# Nanobody mutations at the interface with 1609_t:CDS:1

The target was 1609_t:CDS:1, a protein from *Acaulospora morrowiae*; the sequence used may represent a single domain.

Target sequence: MEPMNQQSHLWFLNNINLQNVFPPIINDAKVIFNRYKFDCKKKNMTARVICNINVKEEAIRLNVNDDNVIRKVREIVWRSSSPLDKQMCKEVSNAVISLIRDKFPGRE

The site was largely helical and had a hydrophobic patch that included Leu10, Leu13, Ile16, Leu18 and Ile76, alongside the polar residues Asn14, Arg79, Ser80 and Asp85. The binder was a 113-residue nanobody that approached it mainly through CDR2.

Starting nanobody: DVQLQASGGGSVQAGGSLRLSCVASQNILAASLNGWYRQVPGSQRERVALIFRRAEIGAGSVEGRFTISRDNAKNSIYLQMNNLKPEDSAVYYCRAKSSSGYWGQGTQVTVSS

All structures and binding changes were computed from modelled interfaces, and none was measured. Each mutant was built on and compared with the template, the best design up to that point. All mutations were in the nanobody, and numbering is sequential along each chain rather than by an antibody scheme.

## CDR2 and neighbouring CDR1

L50D greatly weakened predicted binding. Leu50 of CDR2 had rested against target Leu10, and the mutant could not be placed reliably on the target. Aspartate probably fared badly because it offered a charge to a hydrocarbon neighbour.

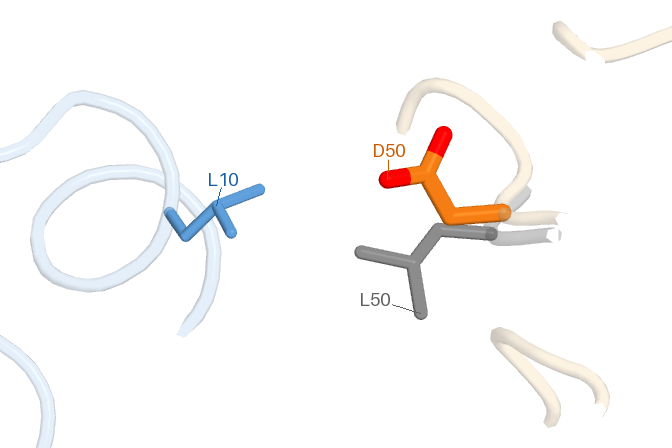
L50D laid onto the template's pose near target Leu10, with the old side chain gray, the new one orange and target residues blue. These views use one predicted model apiece and draw its polar contacts as dashes; the text follows the consensus of the predictions, so the two can differ.

F52W+R54H, both in CDR2, was a poorer predicted binder. Phe52 had sat among target Leu13, Ile16, Leu18 and Ile76, while Arg54 lay against target Ser80. The larger tryptophan may have crowded the patch, but the mutant's pose was uncertain and the two effects could not be separated.

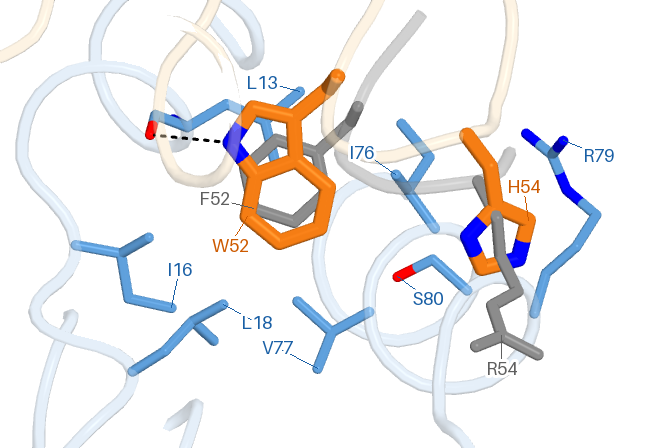
F52W+R54H with target Leu13, Ile16, Leu18, Ile76 and Ser80.

With A55D, predicted binding was sharply reduced. Ala55 of CDR2 had touched target Arg79 and Ser80. Although aspartate could in principle pair with that arginine, no dependable pose emerged, suggesting that a charge was hard to accommodate so close to the target surface.

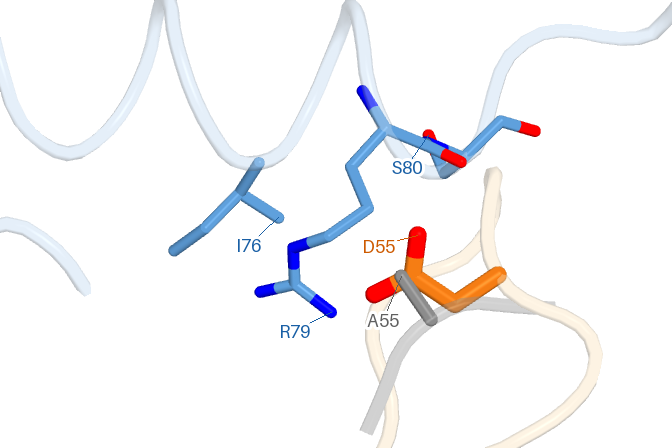
A55D laid onto the template's pose near target Ile76, Arg79 and Ser80.

A55V was predicted to improve binding and became the template. Valine kept the contacts with target Arg79 and Ser80, probably filling the space more fully than alanine. Elsewhere in the loop, Phe52 reached target Ser80, and Arg54 hydrogen-bonded to the backbone of target Ser81 while coming near the like-charged target Lys86. Nanobody Glu56 lost its backbone hydrogen bond to target Arg79.

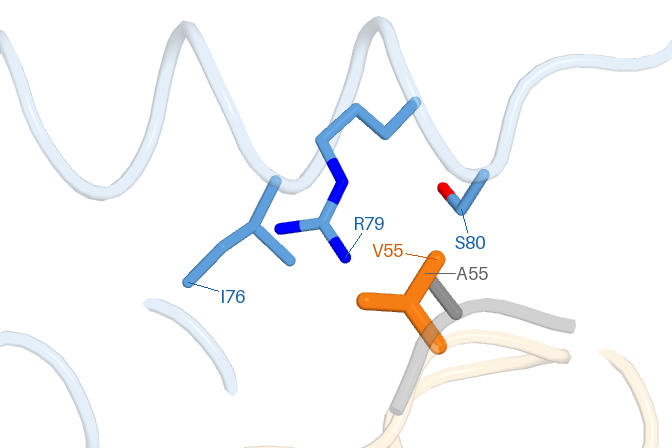
A55V with target Ile76, Arg79 and Ser80.

For A31M+R54T, predicted binding was stronger, and both mutations were carried forward. Ala31 of CDR1 had only grazed target Leu18, whereas the longer methionine settled against it. Thr54 merely brushed target Ser80, giving up the arginine's hydrogen bond but also its proximity to target Lys86. Nanobody Leu33 lost contact with target Leu10. Better hydrophobic contact, relief of charge repulsion or both could have accounted for the gain.

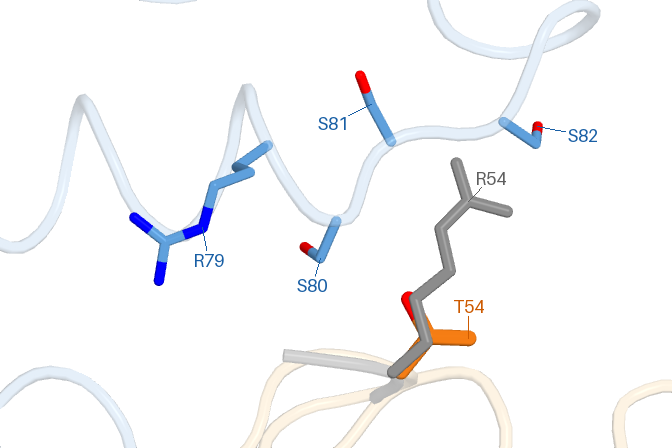
R54T with target Arg79, Ser80, Ser81 and Ser82.

R53N+V55F was a much poorer predicted binder. Arg53 of CDR2 had lain along target Leu18 and Ser80 and formed a salt bridge with target Asp85, which short, neutral asparagine could not reproduce. Phenylalanine also added bulk where Val55 had met target Arg79 and Ser80. The pose was unreliable, and neither mutation could be singled out.

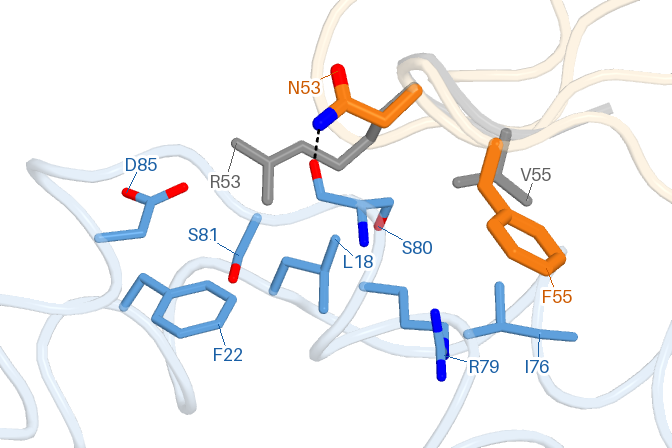
R53N+V55F with target Leu18, Ile76, Arg79, Ser80 and Asp85.

E56P strengthened predicted binding and joined the template. Neither glutamate nor proline at this CDR2 position made a persistent contact with the target, so the contacts did not explain the gain. Proline restricts the backbone and may have steadied the loop.

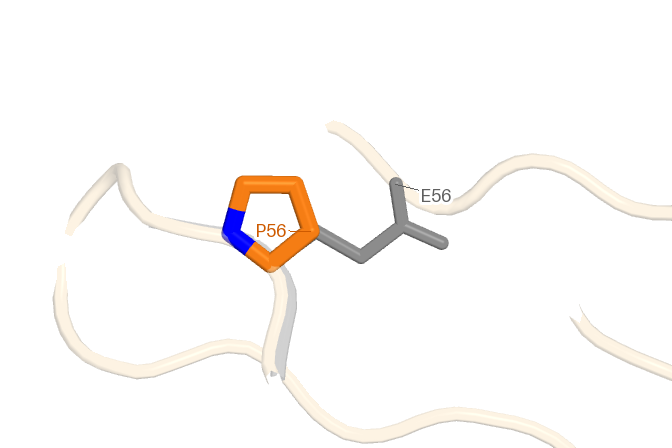
E56P, with no target residue close enough to be drawn.

## The hydrophobic patch and its edges

F52G+R53H was predicted to impair binding severely. Glycine removed the ring that by now touched target Leu13, Ile16, Leu18, Ile76, Val77 and Ser80. Histidine, shorter than arginine and mostly neutral, was an unlikely substitute in the salt bridge to target Asp85. No trustworthy pose was found, and either loss may have been responsible.

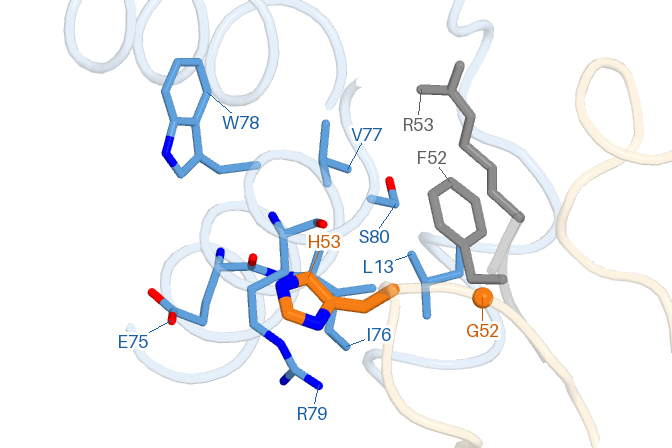
F52G+R53H laid onto the template's pose near target Leu13, Ile76, Val77 and Ser80.

With F52L, predicted binding was far weaker. Leucine preserved the hydrophobic character of the position, yet the mutant had no well-defined placement. The patch around target Leu13, Leu18 and Ile76 apparently called for the size and flat shape of the phenyl ring as well.

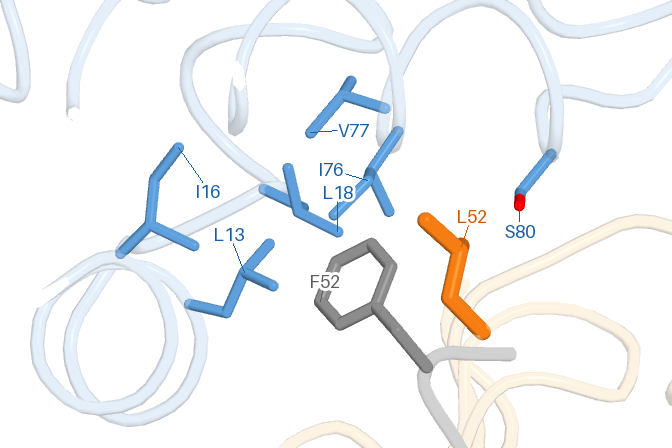
F52L with target Leu13, Ile16, Leu18, Ile76, Val77 and Ser80.

I57E reduced predicted binding. Like Ile57 of CDR2, glutamate touched target Leu13 and Ile76, and it added a hydrogen bond to target His9. Nanobody Gln44 gained a hydrogen bond to the backbone of target Met1 and Val55 reached target Ile76, while Phe52 lost target Ser80. The new contacts probably did not repay the cost of holding a carboxylate against hydrophobic side chains.

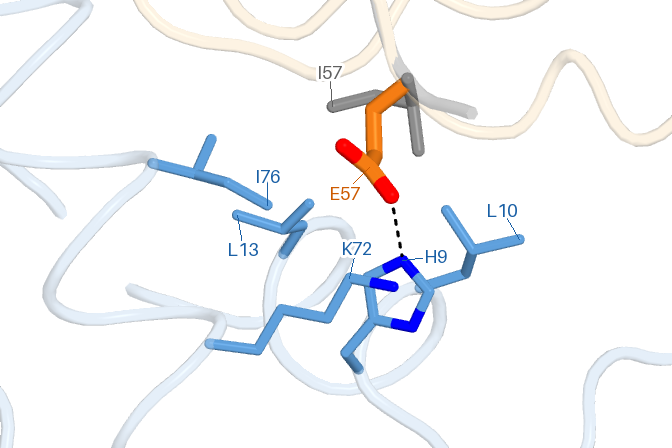
I57E with target His9, Leu10, Leu13, Lys72 and Ile76.

F52E was a far poorer predicted binder, with no credible pose. Exchanging the ring for a carboxylate would have both removed nonpolar surface and pushed a charge among the target's leucines and isoleucines.

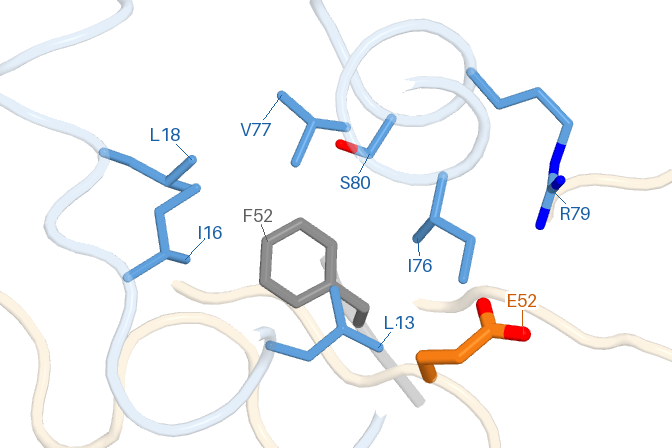
F52E with target Leu13, Ile16, Leu18, Ile76 and Val77.

For F52L+I57E, predicted binding was greatly reduced. Both original side chains had covered target Leu13 and Ile76, and the mutant's placement was uncertain. Each mutation had been unfavorable alone, and combining them brought no compensation.

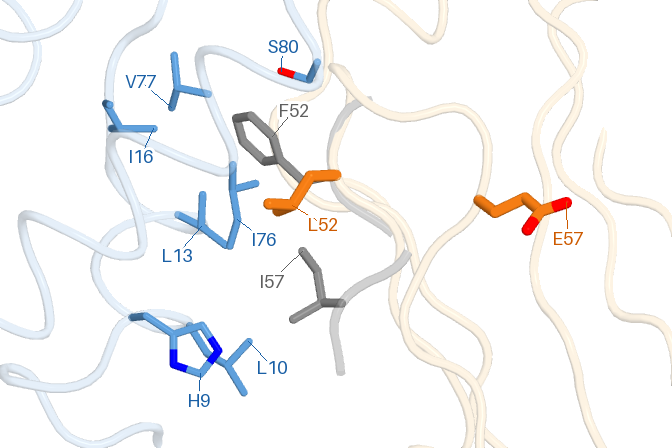
F52L+I57E laid onto the template's pose near target His9, Leu13, Ile16 and Ile76.

## Contacts near target Asp85 and in the other loops

R53Q made predicted binding much weaker. Glutamine stayed against target Ser80 and hydrogen-bonded to both its side chain and its backbone. However, the salt bridge to target Asp85 and the contact with target Leu18 disappeared, and nanobody Phe52 lost target Ser80. Neutral hydrogen bonds seemed a poor exchange for arginine's reach and charge.

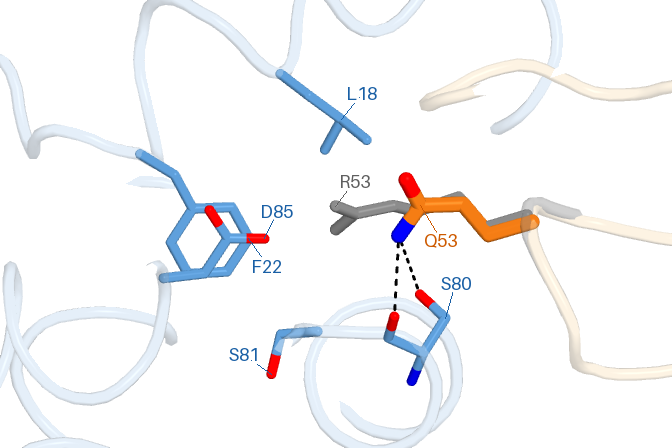
R53Q with target Leu18, Phe22, Ser80, Ser81 and Asp85.

R95A left predicted binding essentially unchanged and was not retained. Neither arginine nor alanine at this CDR3 position engaged the target consistently, in keeping with a side chain that contributed little to the interface.

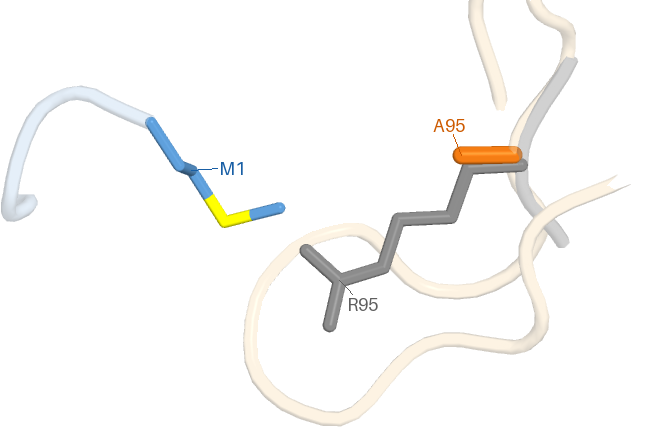
R95A with target Met1.

L33N was predicted to impair binding. Leu33 of CDR1 had nestled against target Leu13 and Asn14. Asparagine replaced these contacts with a hydrogen bond to the backbone of Leu13, and nanobody Met31 lost target Leu18. Nonpolar coverage appeared to be worth more here than the polar bond.

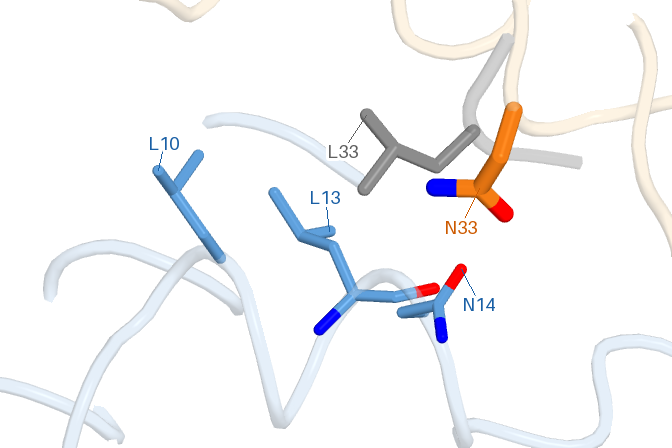
L33N with target Leu10, Leu13 and Asn14.

With R53K, predicted binding was greatly weakened. Lysine kept the positive charge and still touched target Ser80, but it neither paired with target Asp85 nor contacted target Leu18. Nanobody Phe52 also lost target Ile16. Charge alone was apparently insufficient without arginine's length and broad guanidinium group.

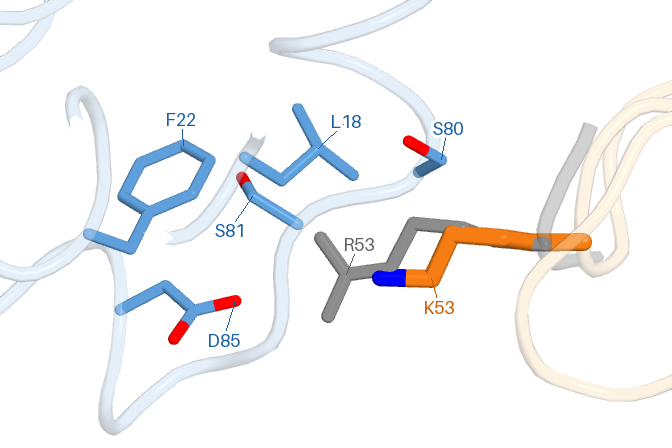
R53K with target Leu18, Phe22, Ser80, Ser81 and Asp85.

R53Y was a much poorer predicted binder and could not be positioned with confidence. Tyrosine might have offered nonpolar surface to target Leu18, but it had no positive charge for target Asp85, and its rigid ring may have fitted badly.

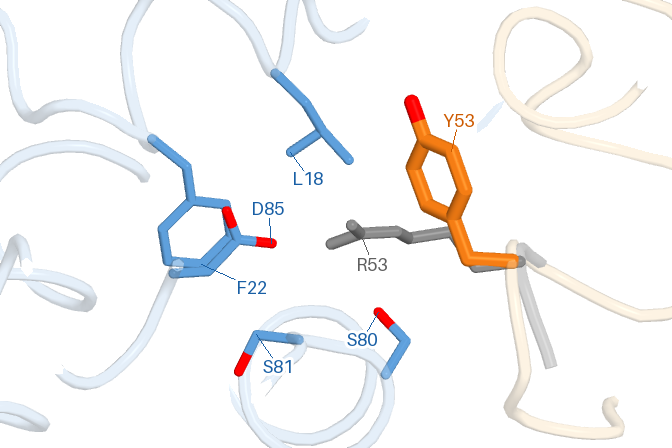
R53Y with target Leu18, Phe22, Ser80, Ser81 and Asp85.

## The resulting interface

The best design was A31M+R54T+A55V+E56P. Its predicted binding was far stronger than that of the starting nanobody, although the modelled interface was only moderately certain.

Final nanobody: DVQLQASGGGSVQAGGSLRLSCVASQNILAMSLNGWYRQVPGSQRERVALIFRTVPIGAGSVEGRFTISRDNAKNSIYLQMNNLKPEDSAVYYCRAKSSSGYWGQGTQVTVSS

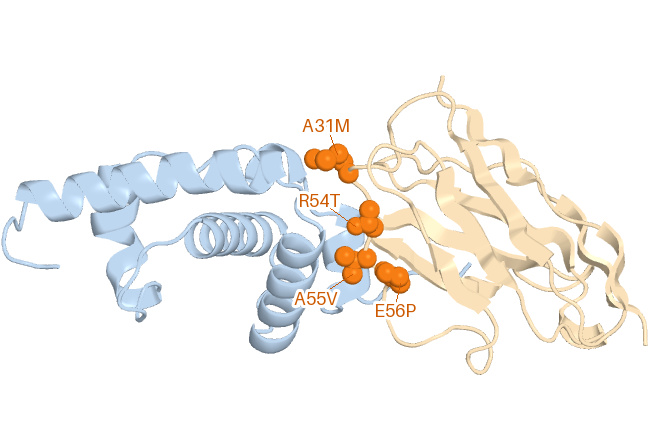
The whole final complex, with the target pale blue, the nanobody pale orange and side chains that differ from the start as orange spheres.

The predictions favored two anchors in CDR2: phenylalanine at position 52, over the target's hydrophobic patch, and arginine at position 53, running past target Leu18 and Ser80 to Asp85. Every mutant that altered either was a poorer predicted binder, even with the conservative F52L or R53K.

Around these anchors they favored nonpolar nanobody side chains: Leu50 against target Leu10, Leu33 against target Leu13 and Asn14, Ile57 against target Leu13 and Ile76, and a compact Val55 against target Arg79 and Ser80. Proline was preferred at position 56 despite making no lasting contact, while Met31 and Thr54 were supported only as a pair.

On this evidence, a binder for this target should avoid acidic side chains at positions 50, 52, 55 and 57, and should not trade hydrophobic contact or the Asp85 salt bridge for additional hydrogen bonds.